The binder covers a patch of the zebrafish BAZ1B bromodomain where an exposed tryptophan and a nearby arginine lie beside a long, acidic loop. A tyrosine and the start of another helix form the far edge. The binder is a helical miniprotein of 82 residues.

Target sequence: RKKDVELQKCEEILQKIMKFRHSWPFREPVSAEEAEDYQDVITSPMDLTTMQGKFKSSEYHSASDFIEDMKLIFSNAEEYNQPSSNVLTCMSRTEEAFVELLQKS

Starting binder sequence: QREREREARRELVTLVRFLRYLASRLEEGELDEEDEEELLEILKSISAEAIEEAAARERRLPPAVRAAFRRARRRALRLRSQ

In silico complex, binder last:
């Protein structure tokens, strides 16, 4: 029951991050058509839509599992993109929003 | 050579993802000044090759997004000619 409440809060946080103006780079998976070398660089892809799917499939069993996936989105972005890219600017703003939402819950 | 092609592809992906975001924004309302300024910033930061490829694909975008893209593209390309 406590885990159900924690996961509900996580799902609410995910919905807010999906709508956050600067999360647009992370909302859908990177396809091979978009970036042929992505799978060569990034061994564990993650995105916000995949995370929504994991909630629907009951694949998250704790807030920690959810947080690890969100951090994975950010670490993948940092690994793949150039330091001054628009994507990393969005990552920094999205991470700040995420931390704030976690502190409120 | 190969590294430059990969970087141009990443830039195109970034721009395409933002244009899709703008299209989704129209479902909720009109594009605003912040949307257009962010589009310009993206166009200023990527290669002319990526911009040209996105322009070839613009007909698939909603009219308001196409207009915003054309305005921002003209401005970005003008700055590059400096």
């Amino acid at each position: 029951r406590k885990k159900d409440v924690e996961l509900q809060k996580c799902e609410e946080i995910l919905q807010k991050i999906m709508k956050f103006r600067h999360s647009w780079p992370f909302r859908e998976p990177v396809s091979a058509e978009e970036a042929e070398d992505y799978q060569d660089v990034i061994t564990s892809p993650m995105d916000l839509t995949t995370m929504q799917g994991k909630f629907k499939s009951s694949e998250y069993h704790s807030a920690s599992d959810f947080i690890e996936d969100m951090k994975l989105i950010f670490s993948n972005a940092e690994e793949y993109n150039q330091p001054s890219s628009n994507v990393l600017t969005c990552m920094s703003r999205t991470e700040e929003a995420f931390v704030e939402l976690l502190q409120k819950s | 050579q190969r590294e430059r092609e990969r970087e141009a592809r990443r830039e195109l992906v970034t721009l395409v993802r933002f244009l899709r975001y703008l299209a989704s924004r129209l479902e909720e309302g009109e594009l605003d000044e912040e949307d257009e300024e962010e589009l310009l910033e993206i166009l200023k930061s990527i290669s002319a090759e990526a911009i040209e490829e996105a322009a070839a694909r613009e007909r698939r975008l909603p009219p308001a997004v196409r207009a915003a893209f054309r305005r921002a593209r003209r401005r970005a390309l003008r700055l590059r000619s400096q």

At the start, the binder's first helix runs past target W24, the loop carrying target E34 and D37, and target Y80. Its second helix reaches target R21, W24 and N86. Each candidate is made from the best design so far, called the template. All structures and binding effects here are computed, not measured.

## Candidate 1: T14R and F18D

Binder T14 and F18, both in the first helix, rest against target W24, and T14 also touches target V87. The T14R/F18D variant is predicted to bind the target far worse, so the template stays. No reliable bound arrangement emerges. Placing charges against a largely nonpolar surface is a plausible cause, though the two mutations cannot be judged separately.

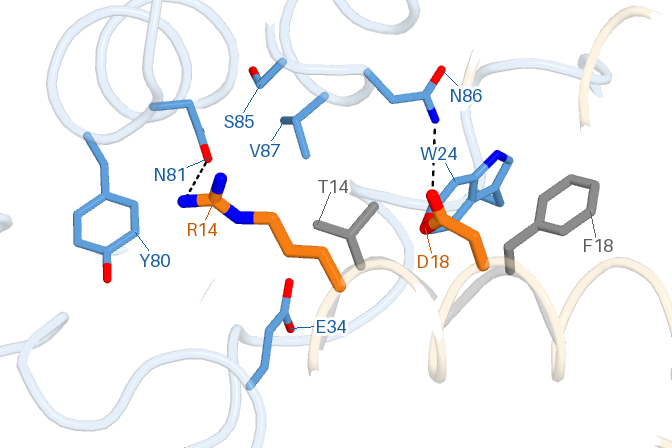
T14R and F18D near target W24 and V87, with old side chains in gray, new ones in orange and target residues in blue. These views use one predicted model apiece and draw its polar contacts as dashes; only those that persist from model to model count as bonds in the text.

## Candidate 2: V13F

Binder V13, in the first helix, lies against target E34. Computationally, the binder carrying V13F compares favorably with the template and replaces it. The phenylalanine touches the same glutamate, so the gain may come from a larger side chain covering more of the loop.

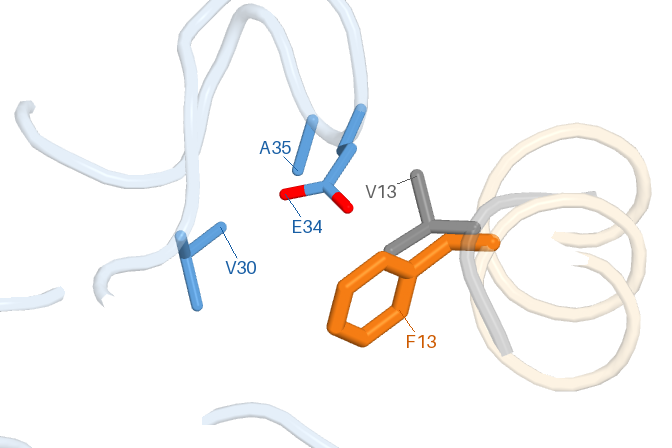
V13F beside target V30, E34 and A35.

## Candidate 3: Y21W

Late in the first helix, binder Y21 leans on target W24 and R27. In the prediction, the Y21W variant looks like neither a better nor a worse binder than the template, and it is not kept. Tryptophan retains both contacts and reaches target R21, but the extra ring surface apparently adds little.

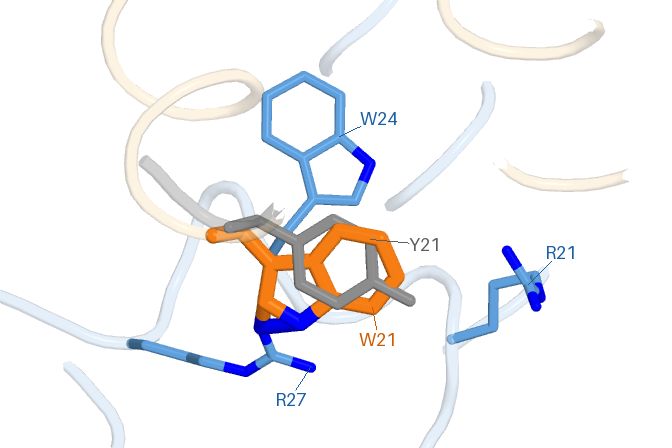
Y21W with target R21, W24 and R27.

## Candidate 4: R17Y

From the middle of the first helix, binder R17 touches target W24, forms a salt bridge with target E34, and hydrogen bonds to the backbone of target P25, E28 and P29. The R17Y variant is expected to bind worse and is dropped. Its placement on the target is uncertain. Arginine can donate hydrogen bonds to several backbone carbonyls at once, which a tyrosine hydroxyl probably cannot replace.

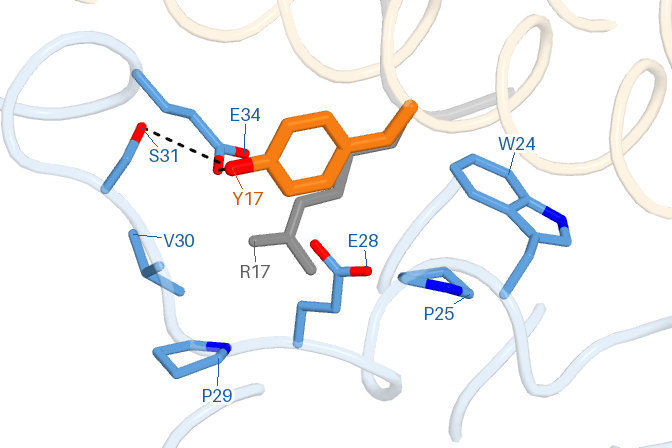
R17Y among target W24, P25, E28, P29 and E34.

## Candidate 5: E34Q and E41D

In the second helix, the binder's own E34 forms a salt bridge with target R21, while binder E41 has no lasting partner. The binder carrying E34Q and E41D is computed to bind comparably to the template, which stays. Glutamine still lies against target R21, and the aspartate remains free. This salt bridge seems dispensable, perhaps because binder D32 and D35 pair with the same arginine.

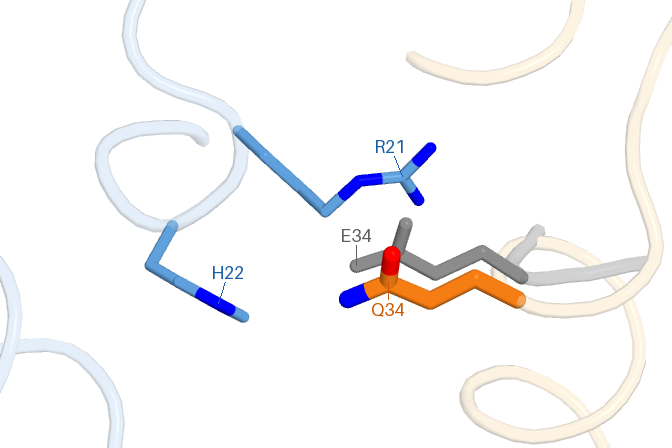
Binder mutation E34Q beside target R21 and H22.

## Candidate 6: R17Y and S45N

Binder R17 holds the target's loop backbone and E34, while binder S45, in the second helix, hydrogen bonds to target N86. As modelled, the R17Y/S45N variant looks like a worse binder than the template and is set aside. The tyrosine touches target W24 and hydrogen bonds to target E34, but the backbone bonds and salt bridge are gone. The asparagine only grazes target N86. Since R17Y alone also fares worse, it may be enough to explain the result.

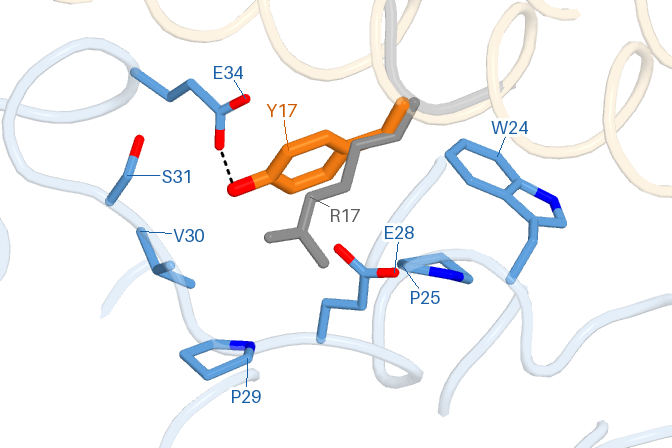
R17Y facing target W24, E34 and the intervening loop.

## Candidate 7: E7R and R20K

Binder E7 and R20 sit toward opposite ends of the first helix, and neither has a stable target contact in the template. The E7R/R20K variant is predicted to bind far better and becomes the template. Binder R7 rests on target Q82, and binder K20 forms a salt bridge with target E34.

Nearby, binder R10 gains a hydrogen bond to the backbone of target Y80, and binder F13 reaches target V30 and A35, although binder T14 leaves target W24. A more positive helix may settle better against the acidic loop, but neither mutation can be credited alone.

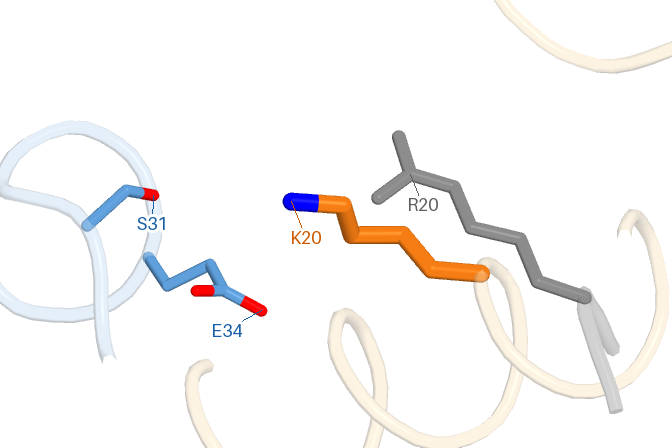
R20K near target S31 and E34.

## Candidate 8: R10F, D35E and E38Q

Binder R10 pairs with target D37 and holds target Y80 through packing and a backbone hydrogen bond. In the second helix, binder D35 and E38 pair with target R21, and E38 also hydrogen bonds to target W24. Computationally, the binder carrying all three mutations compares very unfavorably with the template and is discarded.

The phenylalanine touches target A35, Y80 and N81 but cannot make arginine's polar bonds. Binder E35 and Q38 merely brush the target. Losing charge pairs at both ends of the interface probably outweighs the new packing.

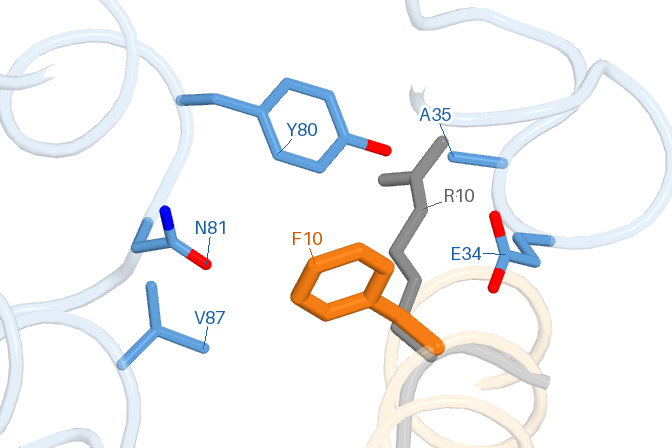
R10F near target A35, Y80 and N81, with the old binder laid onto the new pose.

## Candidate 9: F18A, E41K and R57L

Binder F18 lies against target W24, binder E41 skims target N86, and binder R57, in the third helix, hydrogen bonds to the backbone of target E33. In the prediction, this variant looks like a far worse binder than the template, which stays. No dependable complex is available to inspect. Removing the ring beside target W24 is a reasonable suspect, but the other mutations may contribute.

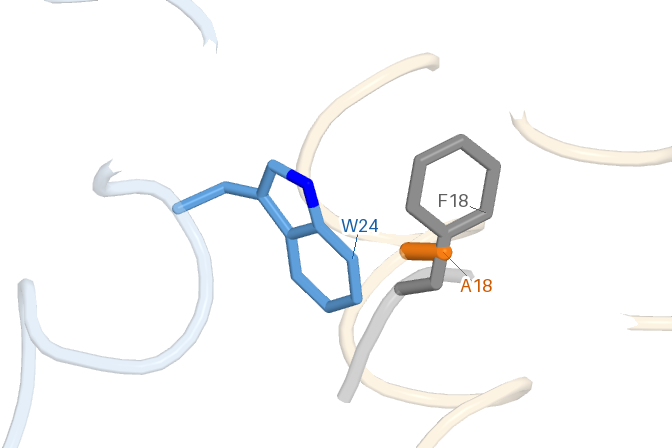
F18A beside target W24.

## Candidate 10: E34V, D35G and E41A

Binder E34 and D35 both form salt bridges with target R21, and binder E41 lightly touches target N86. This variant is expected to bind worse and is not kept. None of the new residues holds the target, and the hydrogen bonds from binder E38 to target W24 and binder S45 to target N86 disappear. Removing neighboring acids may loosen the second helix's grip, and glycine may also destabilize the helix itself.

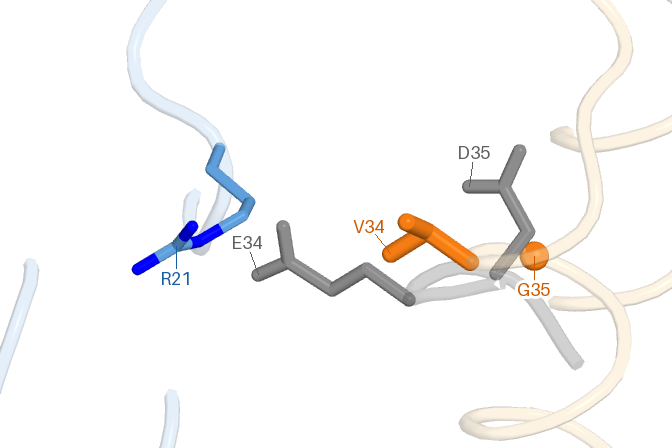
Binder mutations E34V and D35G near target R21.

## Candidate 11: E37R, E41S and L43M

All three positions lie in the binder's second helix, where E41 grazes target N86 and neither E37 nor L43 has a steady target contact. The binder carrying these mutations is computed to bind more favorably than the template, and all three are carried forward.

The serine hydrogen bonds to target N86, while the arginine and methionine stay uninvolved. Binder E38 loses its bonds to target R21 and W24. A short polar side chain may fit target N86 better than glutamate does, though the serine's contribution is not isolated.

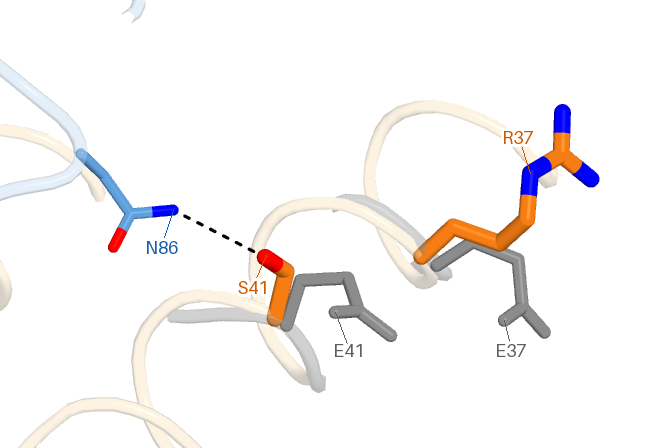
E41S and E37R, shown with target N86.

## Candidate 12: R9S

Binder R9, in the first helix, forms a salt bridge with target D37. As modelled, the R9S variant looks like neither a better nor a worse binder, so the template keeps R9. Serine makes no lasting contact. The loss may be cheap because binder R10 also pairs with target D37.

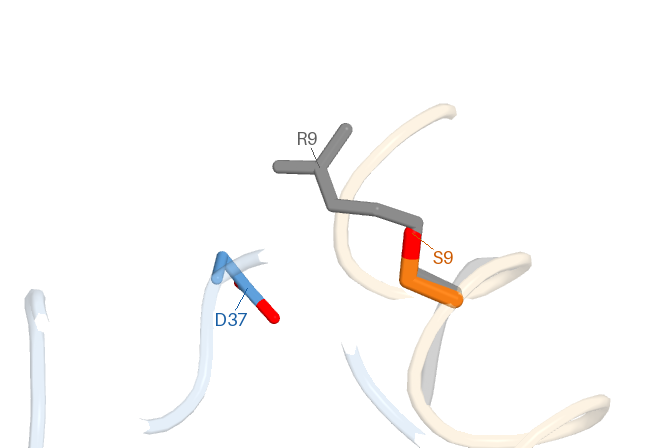
R9S beside target D37.

## Candidate 13: R10Q and R17K

Binder R10 engages target D37 and Y80, while binder R17 bonds to target E34 and the backbone of target P25, E28 and P29. The R10Q/R17K variant is predicted to bind far worse and is dropped.

Glutamine keeps the contacts with target Y80 and adds hydrogen bonds to target Q82, but loses the salt bridge. Lysine keeps its salt bridge, yet bonds to the backbone only at target E28. This suggests that charge matters at binder position 10, and that charge alone is insufficient at 17.

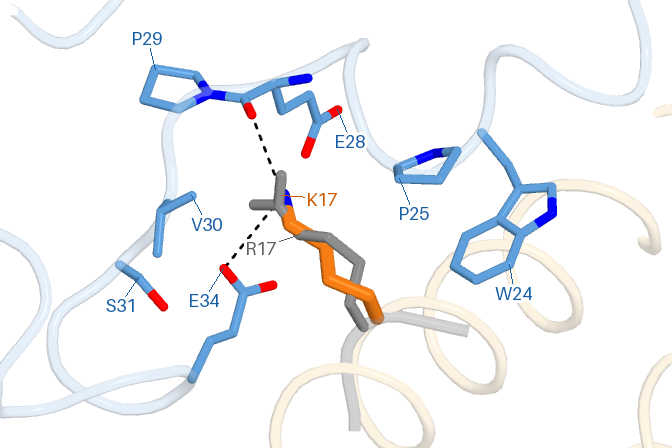
R17K with target W24, E28, V30 and E34.

## Candidate 14: R9S, R17K and K44M

Binder R9 pairs with target D37, binder R17 grips the loop, and binder K44, in the second helix, has no regular target partner. Computationally, the binder carrying these mutations compares unfavorably with the template, which stays.

Serine and methionine make no stable contacts. Lysine reaches target E34 and the backbone of target E28 and P29, but lacks the hydrogen bond to target P25. Because R9S alone changes little, R17K is the likeliest cause, although K44M is not ruled out.

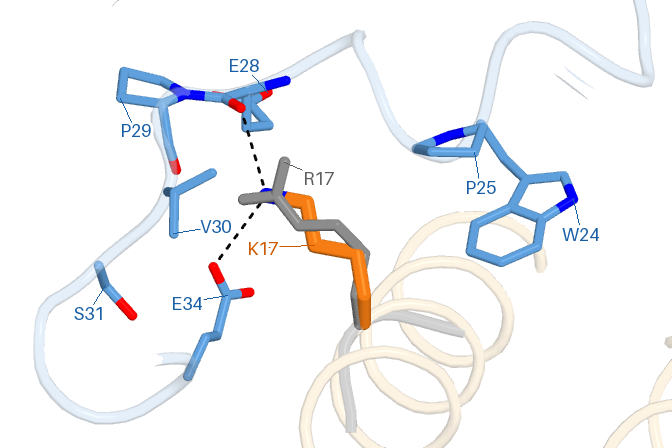
R17K beside target P25, E28, P29 and E34.

## Candidate 15: T14Y and R17H

Binder T14 now hydrogen bonds to target S85 and touches target V87. One turn along, binder R17 holds the loop and rests on target W24. In the prediction, the T14Y/R17H variant looks like a far worse binder than the template and is discarded. It cannot be placed reliably. Tyrosine may crowd a small space, while the shorter, mostly neutral histidine probably cannot reproduce arginine's bonds.

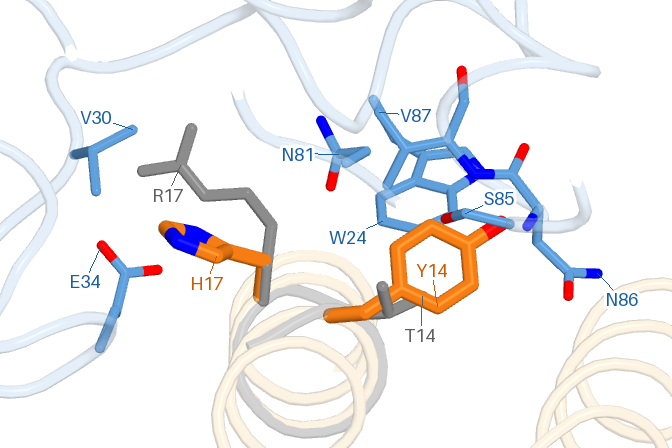
R17H and T14Y near target W24, E34, S85 and V87, with the variant laid onto the earlier design's pose.

## Candidate 16: V16S

Binder V16, in the first helix, makes only glancing contact with target E34. The V16S variant is expected to bind worse and is not kept. Serine has no steady contact, binder K20 stops packing against target E34, and binder R57 loses its hydrogen bond to the backbone of target E33. The valine may therefore matter by positioning its neighbors.

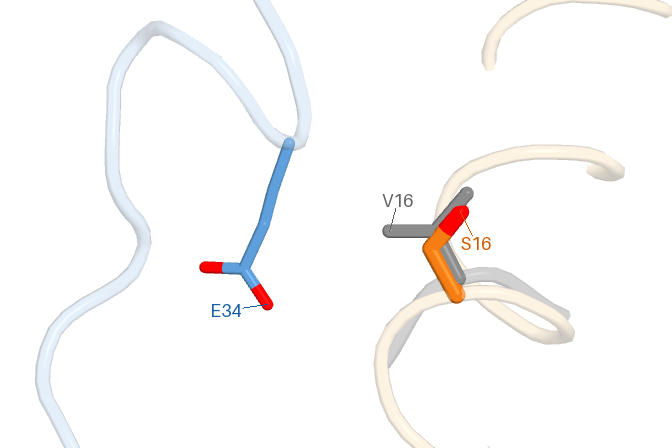
V16S near target E34.

## Candidate 17: Y21L and D32P

Binder Y21 rests on target W24, and binder D32, in the loop between the first two helices, pairs with target R21. The binder carrying Y21L and D32P is computed to bind less favorably than the template, which stays.

Leucine still touches target W24, but proline gives up the salt bridge, and binder R25 comes close to the similarly charged target R27. New hydrogen bonds from the second helix to target R21 and W24 apparently do not compensate. Either mutation could be responsible.

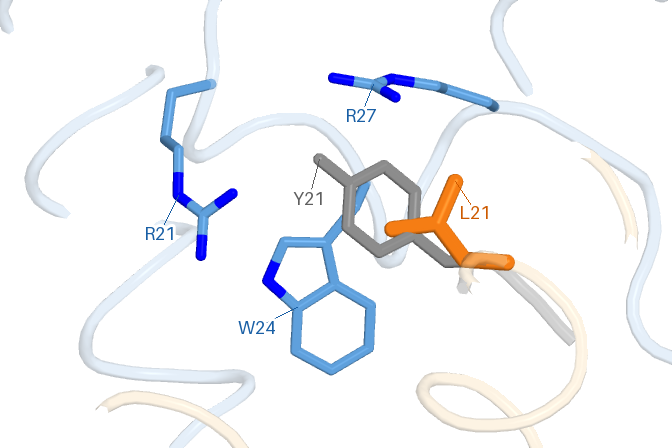
Y21L with target R21, W24 and R27.

## Candidate 18: R10Q and V16S

Binder R10 holds target D37 and Y80, while binder V16 skims target E34. As modelled, the R10Q/V16S variant looks like a far worse binder than the template and is set aside.

Glutamine hydrogen bonds to target Q82 and the backbone of target Y80, but no longer pairs with target D37. The losses at binder K20 and R57 recur. The drop exceeds that of V16S alone, so R10Q appears to add its own cost, probably through the missing charge.

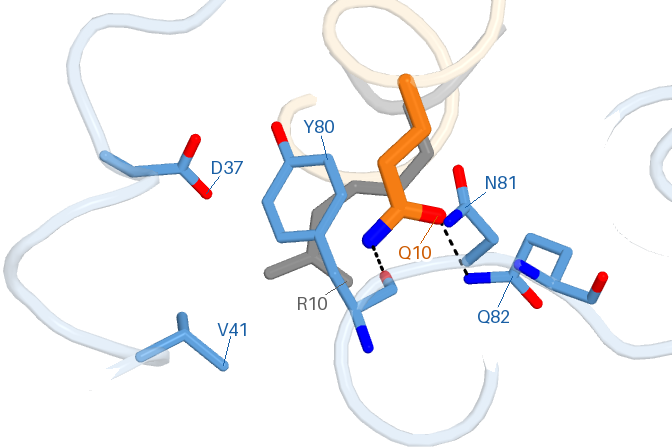
R10Q among target D37, Y80 and Q82.

## What the target wants from a binder

The best design is candidate 11, which carries E7R, V13F, R20K, E37R, E41S and L43M. It is predicted to bind far better than the starting design, with a confidently modelled interface.

Final binder sequence: QRERERRARRELFTLVRFLKYLASRLEEGELDEEDERELLSIMKSISAEAIEEAAARERRLPPAVRAAFRRARRRALRLRSQ

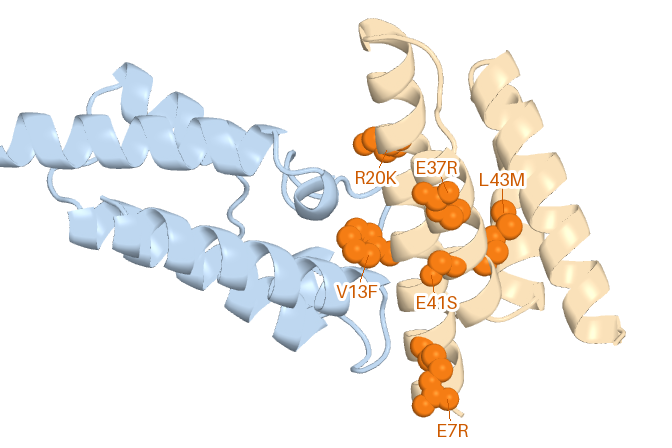
The final complex, with the target in pale blue, the binder in pale orange and side chains that differ from the start as orange spheres.

The predictions favor a first helix that presents positive charge to the target's acidic loop. Arginine suits binder position 17, where it bonds to the loop backbone and target E34, and position 10, where it links target D37 and Y80. Binder R7 and K20 are favored as a pair. Phenylalanine is preferred over valine at binder position 13, and valine over serine at 16.

Around target W24 and V87, the favored designs keep a small threonine at binder position 14, aromatic rings at 18 and 21, and isoleucine at 42. They meet target R21 with acids at binder positions 32, 34 and 35, and the best offers target N86 serines at 41 and 45. The salt bridges from binder positions 9 and 34 each appear expendable.

The predictions argue against replacing binder R10 or R17, even with lysine at 17. With less certainty, because those mutations come in groups, they also discourage bulk or charge at position 14, loss of the ring at 18, and stripping away the acids around target R21.